# Mutating a minibinder against a phosphoribosyltransferase

Target phosphoribosyltransferase: MRNRLDLHGLAHWLRLALPRACPGCGGQLGQAAGLCWHCRAGLRPRVERHSPLSPFQEPHLVTLGRYQGPVRRAVRALKYGQAREVAPVLGGLLASAVPDQWQVVGVVPVPLHPARERERGFNQAGLLAAAIADTLQVPYAPAALRRERRTQQQAKLSGEERRQNVAGAFAADASQLSEGAVLLVDDVLTTGHTLRACREALRAQGVEEFYYAVAAH

Starting minibinder, 91 residues: SVDVDFGAIDPSNFTDEESLELLAYIIEVLEKDQVDTQQVVEIEGVAQQLVDKSQAIPRAGKGLHPYTYDVPYQAKKLRNMARKRQARRAQ

Folding the sequences together gives this model.
Amino acid sequence: MRNRLDLHGLAHWLRLALPRACPGCGGQLGQAAGLCWHCRAGLRPRVERHSPLSPFQEPHLVTLGRYQGPVRRAVRALKYGQAREVAPVLGGLLASAVPDQWQVVGVVPVPLHPARERERGFNQAGLLAAAIADTLQVPYAPAALRRERRTQQQAKLSGEERRQNVAGAFAADASQLSEGAVLLVDDVLTTGHTLRACREALRAQGVEEFYYAVAAH
Amino acid sequence: SVDVDFGAIDPSNFTDEESLELLAYIIEVLEKDQVDTQQVVEIEGVAQQLVDKSQAIPRAGKGLHPYTYDVPYQAKKLRNMARKRQARRAQ
């Protein structure tokens, strides 16, 4: 009788009984969605007045913290782990800190290069932006912005034209956006070059007010 | 419409778990269009009370209930759903 134990069935039961690992810390996920409560407690949604995105000291950026510790682990889980489970947690936390005064009318993710998105199967900024838009109850507008490949024509520009053509790395379509403030979303803010280029592409299409959300600064 | 007096609900002393249960119920009935115009106004009020309650600065992860961080954004979502519903009907 014991020699007839189905090893496939036993392996199946062991997989069902094994605790799910938290993609942030490797500990037990338990009943939590996406990140365990310990990892969530290390994420502190906040509004920032200082960043490369603005020379003024006005509130303009929401983050979960600096790129270190629990924030770094959460961003890595978003990029390389369980993005679809992690993004709603991070997006909800970010959205909770977005001030009502910003009167956001649309949430626009920084586009991933098409080749990278085909390889990965998703855009992590897009997943974050969708989760934020759901919490704010405003449109998620991923088509408002797309990344363009560098062309031969762009390569012939002068140095000043190249600096001014940073917005030319992205094409914008604001036709799906209401008038008002746009929330631009990315996973990590470093130099701000990408977010500024996205802003300028949208500004060229008539968007006048911008705020930002990133998981890490 | 459901037979609930949302205006009588005072969430000020609710635990985080009770708050999440209330929020899940109200979000569900609002999504199913099971509330009238007056009830939507009352729902916005309940949601705003939960938003205001959650604005206290959280302690740095020590001793917090697992649901502490979910209440603020679910309450904000509900409030915004209610506001959106009211704006649509006012047109």

The binder lays its third helix across a mostly helical site. Binder Pro66, Tyr69 and Asp70 meet target Trp37, Arg40, Ala41 and Leu93. Farther along, binder Tyr73, Lys76 and Arg79 face the target stretch from Gly92 to Asp100, while binder Lys77, Asn80 and Met81 reach target Asp134 to Gln137.

All structures and binding effects here are computed, and none has been tested experimentally.

## Round 1: K77M

The predicted verdict on K77M is strongly detrimental. Binder Lys77, in helix 3, forms a salt bridge with target Asp134 and rests against target Thr135. Methionine keeps a long chain but lacks the charge, which probably explains the loss, although the variant cannot be placed reliably enough to check. Lys77 stays.

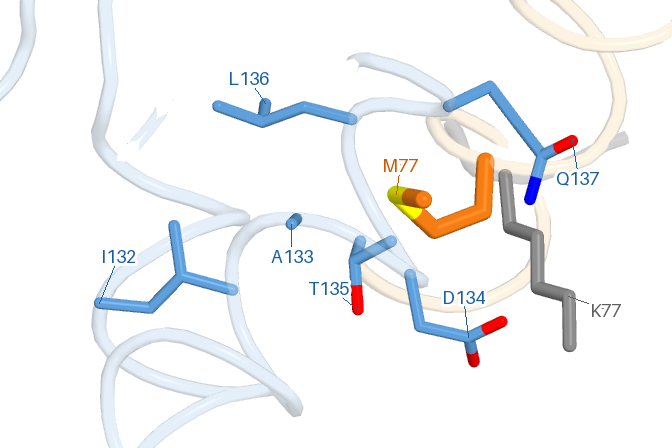
K77M laid onto the earlier pose near target Asp134 and Thr135, with the old side chain gray, the new one orange and target residues blue. Here and below, any dashes link polar atoms that lie close in one sampled model; some don't hold up in repeat predictions, and the text doesn't count them.

## Round 2: K76Y

Introducing K76Y sharply decreases predicted affinity. Binder Lys76, also in helix 3, hydrogen-bonds to the backbone of target Ala95 and Val98. A bulky ring may be a poor substitute for a flexible amine reaching toward backbone carbonyls, but the model gives no trustworthy pose to inspect. The starting design remains the best so far.

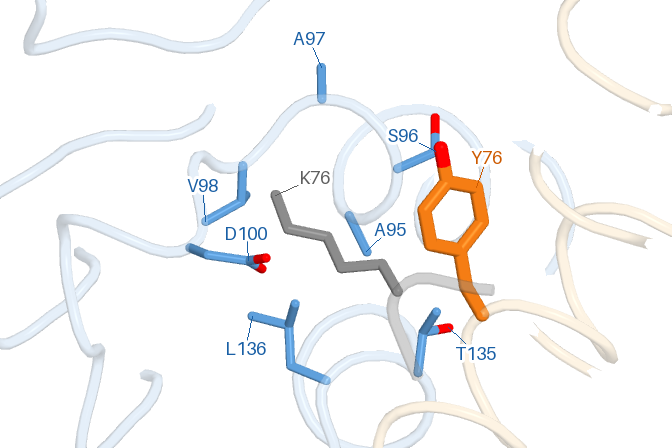
K76Y near target Ala95, Ser96 and Val98.

## Round 3: Y73I

Variant Y73I, modeled against the target, shows a large gain in affinity. In the middle of helix 3, tyrosine lies against target Gly92 and Thr135, whereas isoleucine contacts Gly92 and Leu93. Glycine leaves the target's helix backbone exposed, and a compact hydrophobic side chain plausibly fits that surface better than a long ring. Y73I is carried forward.

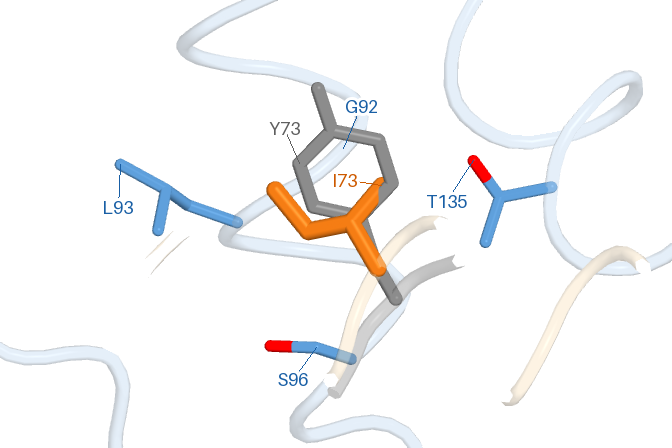
Y73I with target Gly92, Leu93, Ser96 and Thr135.

## Round 4: P72L

When P72L is introduced into the best design so far, predicted binding improves. Binder Pro72 has no lasting target contact, while leucine reaches target Ser96. Removing a proline may also make helix 3 more regular.

Elsewhere, binder Gly61 gains a backbone hydrogen bond to target Arg44, and binder His65 and Pro66 pick up target Trp37 and Arg40, respectively. Binder Tyr69 leaves target Ala41, and binder Lys76 loses its bonds to target Ala95 and Val98. P72L is kept.

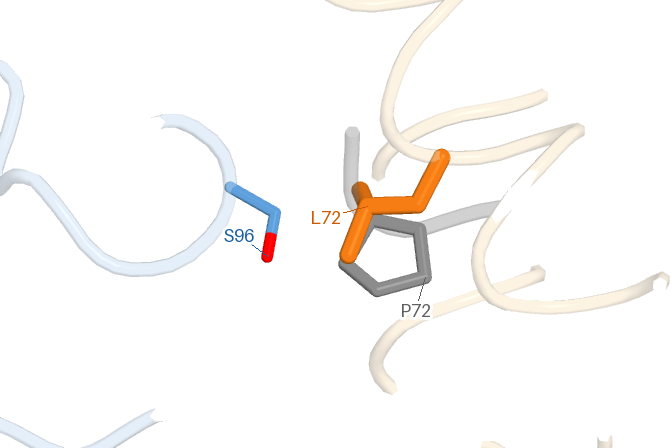
P72L beside target Ser96.

## Round 5: Y69F

For Y69F, the computed verdict is detrimental. Either ring at this helix 3 position sits against target Pro45 and Leu93, so local contacts do not explain the cost of removing the hydroxyl. The effect may be indirect, since binder Gly61 and Pro66 lose their contacts with target Arg44 and Arg40. Tyr69 stays.

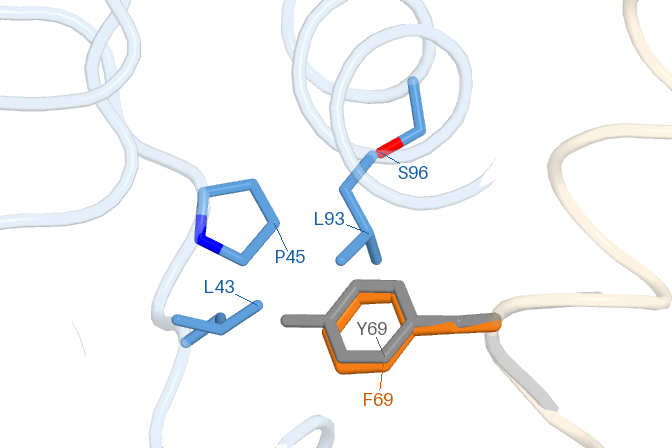
Y69F with target Leu43, Pro45, Leu93 and Ser96.

## Round 6: E28D

Introducing E28D leaves predicted affinity essentially unchanged. This position is in binder helix 1, where neither glutamate nor aspartate holds a contact with the target, and the shorter side chain preserves the charge. The mutation is not kept.

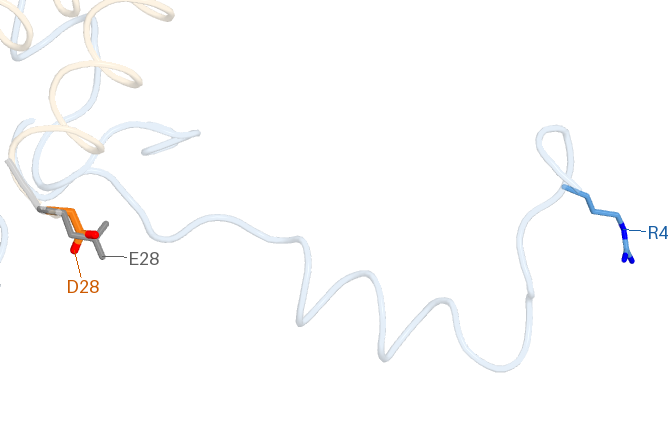
E28D with target Arg4.

## Round 7: I73V

Variant I73V shows a predicted loss in affinity. Valine, one carbon smaller, still touches target Gly92 but no longer reaches Leu93. Binder Gly61 and Pro66 also lose target Arg44 and Arg40. Together with round 3, this suggests a size preference, with tyrosine too bulky and valine too small. Ile73 stays.

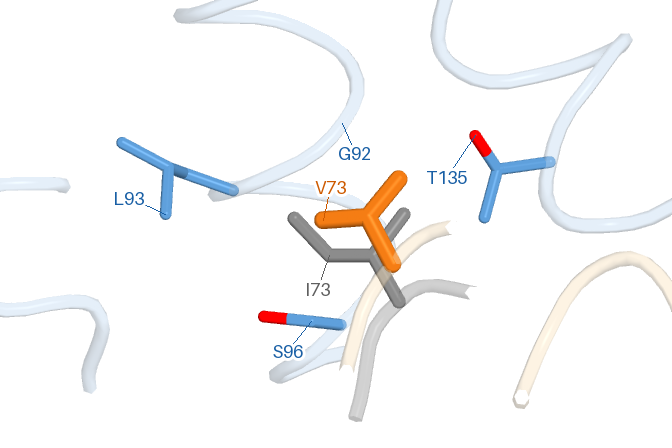
I73V near target Gly92 and Leu93.

## Round 8: K84Q

With K84Q in the best design so far, modeled binding is about the same. Late in helix 3, lysine hydrogen-bonds to target Gln137, and glutamine bonds to that residue's backbone, so one polar contact seems to replace another. Binder Tyr67 also meets target Trp37, and binder Lys76 regains target Ala95 and Val98, without a net benefit. Lys84 is retained.

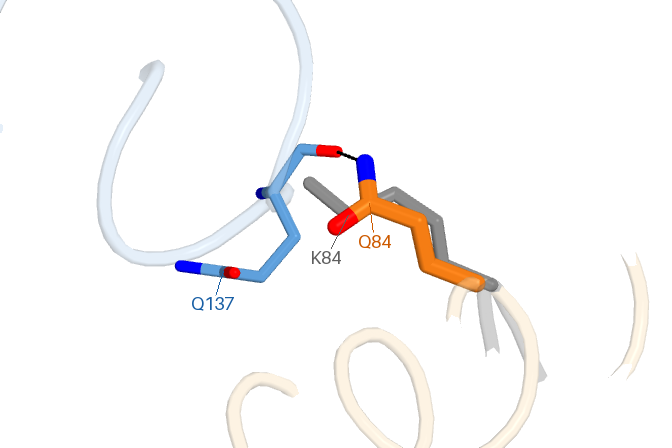
K84Q beside target Gln137.

## Round 9: K76L

The prediction for K76L comes out detrimental. At this stage binder Lys76 both leans on target Ser96 and hydrogen-bonds to its backbone. Leucine preserves only the packing, which suggests that the polar tip matters.

Binder Gly61, His65 and Pro66 also lose contacts. New ones, from binder Tyr67 to target Gln31 and binder Tyr69 to target Arg40, apparently do not compensate. Lys76 stays.

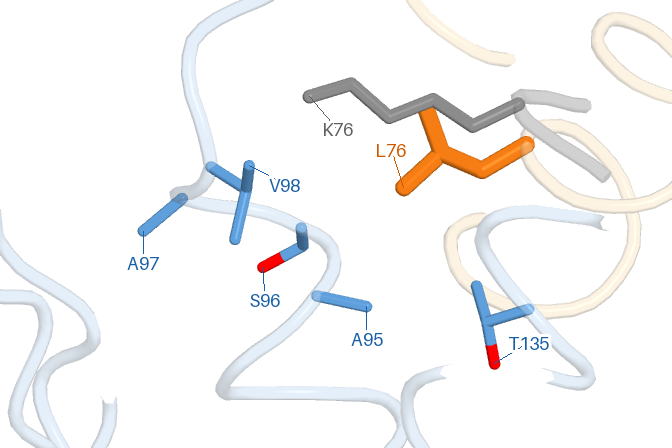
K76L near target Ala95, Ser96 and Val98.

## Round 10: Y67M

Introducing Y67M increases predicted affinity. Near the start of helix 3, tyrosine has no persistent target contact, and methionine only grazes target Trp37. Binder Pro66 gains target Ala41, while binder His65 loses target Trp37. A flexible nonpolar chain may help this end of the helix settle, though the contact evidence is thin. Y67M is carried forward.

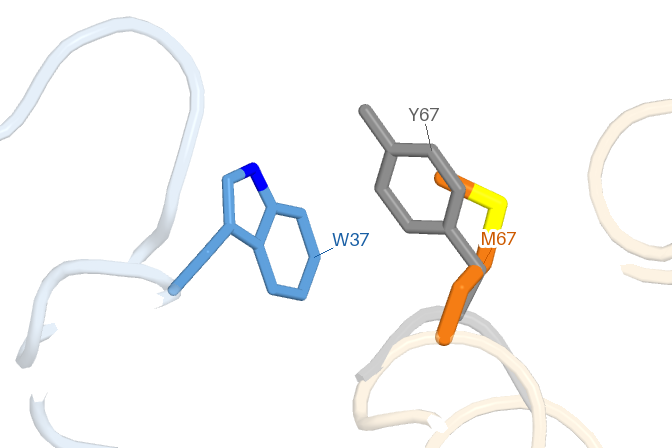
Y67M beside target Trp37.

## Round 11: K62M

Variant K62M shows no real change in computed affinity. From this binder loop, lysine and methionine each just brush target Arg44, probably too lightly for removal of the like charge to matter. Lys62 stays.

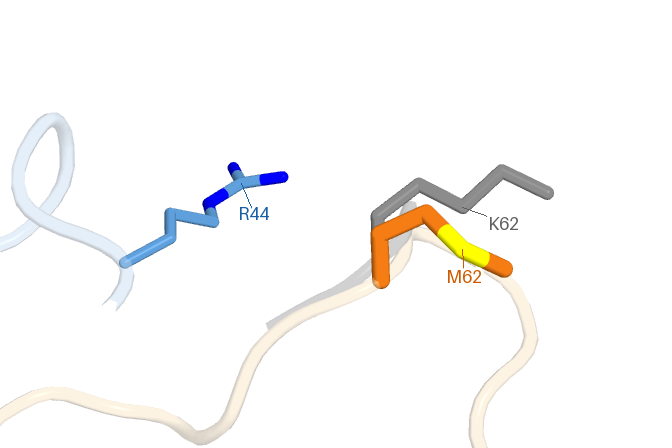
K62M beside target Arg44.

## Round 12: K76Y

When K76Y is introduced again, now into the updated design, predicted binding is greatly weakened. Like lysine, tyrosine touches target Ser96 and hydrogen-bonds to its backbone, but the binder shifts position. Binder Pro66 and Tyr69 lose target Ala41 and Pro45, and binder Asn80 loses its bond to the backbone of target Leu136.

A new salt bridge from binder Arg83 to target Asp100 does not rescue it. A hydrogen-bond donor alone seems insufficient here, and lysine's slim shape or charge probably counts too. Lys76 stays.

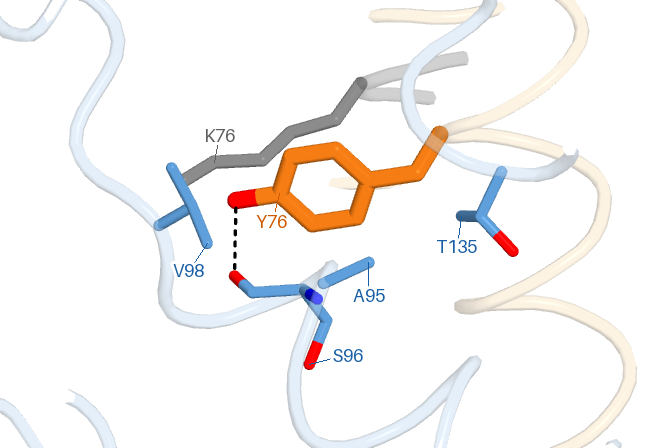
K76Y with target Ala95, Ser96, Val98 and Thr135.

## Round 13: P58I

The predicted verdict on P58I is beneficial. Neither residue at this helix 2 position keeps a target contact, so the effect is presumably indirect, perhaps through the backbone once proline is gone. Binder His65 returns to target Trp37, and binder Lys76 recovers its bonds to the backbone of target Ala95 and Val98, although binder Ile73 loses target Leu93. P58I is kept.

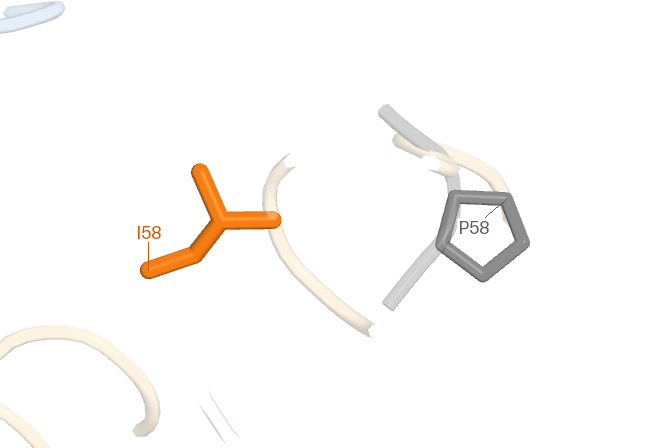
P58I, with the old binder laid onto the new pose and no target residue close enough to draw.

## Round 14: L64Y

Introducing L64Y leaves expected affinity about where it is. Leucine in this binder loop only skims target Arg44, whereas tyrosine lies against it and adds a hydrogen bond. Binder Ile73 also regains target Leu93. The contacts do not explain why these additions bring no benefit. Leu64 stays.

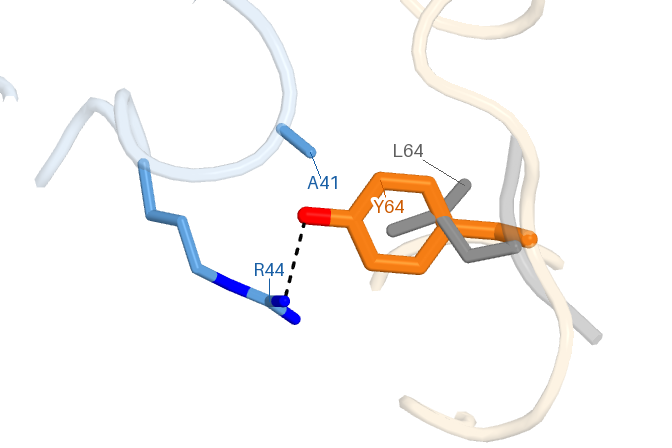
L64Y with target Ala41 and Arg44.

## Round 15: Y69F

Variant Y69F, modeled in this later background, shows essentially no change in affinity. Phenylalanine keeps tyrosine's contacts with target Pro45 and Leu93 and adds Arg44. The contact losses of round 5 do not recur, so the hydroxyl's value seems to depend on the surrounding design. Tyr69 is retained.

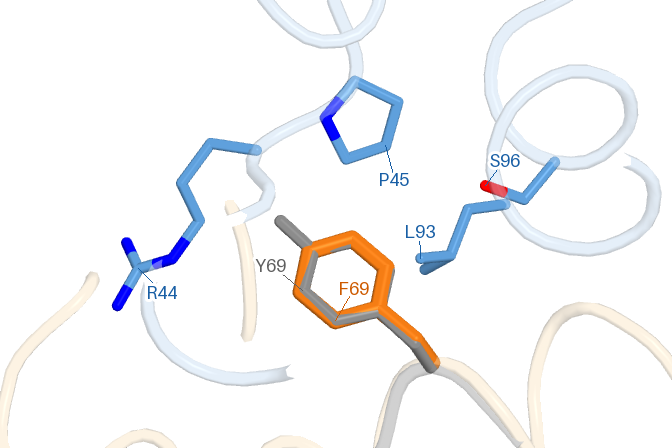
Y69F with target Arg44, Pro45, Leu93 and Ser96.

## The final design: P58I/Y67M/P72L/Y73I

The best design overall comes from round 13 and is predicted to bind far better than the start, with a confidently modeled interface.

Final sequence: SVDVDFGAIDPSNFTDEESLELLAYIIEVLEKDQVDTQQVVEIEGVAQQLVDKSQAIIRAGKGLHPMTYDVLIQAKKLRNMARKRQARRAQ

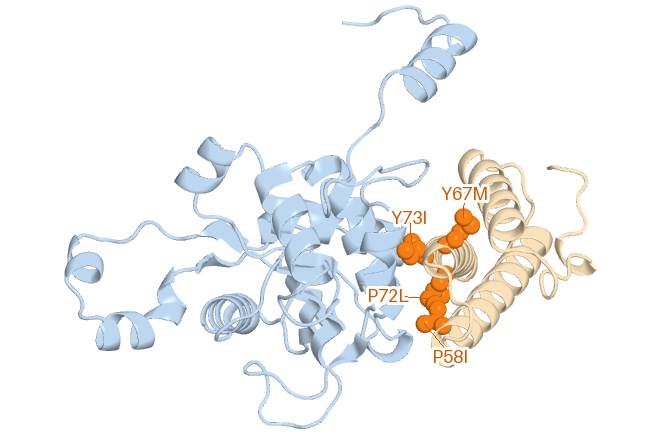
The final complex, with the target pale blue, the binder pale orange and the P58I/Y67M/P72L/Y73I side chains as orange spheres.

## What this target wants from a binder

The predictions favor a helix with aliphatic side chains at its center: binder Ile73 over target Gly92, and binder Leu72 against target Ser96. They also favor binder Lys76, which reaches the backbone of target Ala95, Ser96 and Val98, and binder Lys77, which pairs with target Asp134.

Near the helix's start, they favor binder Met67 beside target Trp37. An aromatic ring at binder position 69 covers target Pro45 and Leu93, with tyrosine the safer choice. Away from the interface, isoleucine is preferred to proline at binder position 58.

Other modeled contacts are not tested by mutation. Binder Asp70 and Arg79 form salt bridges with target Arg40 and Asp100, binder His65 and Pro66 meet target Trp37, and binder Asn80 and Met81 flank target Gln137.

In the binder, the predictions argue against tyrosine or leucine at 76, methionine at 77, tyrosine or valine at 73, and proline at 72. The mutations tried at 28, 62, 64 and 84 make little predicted difference, even where they add contacts.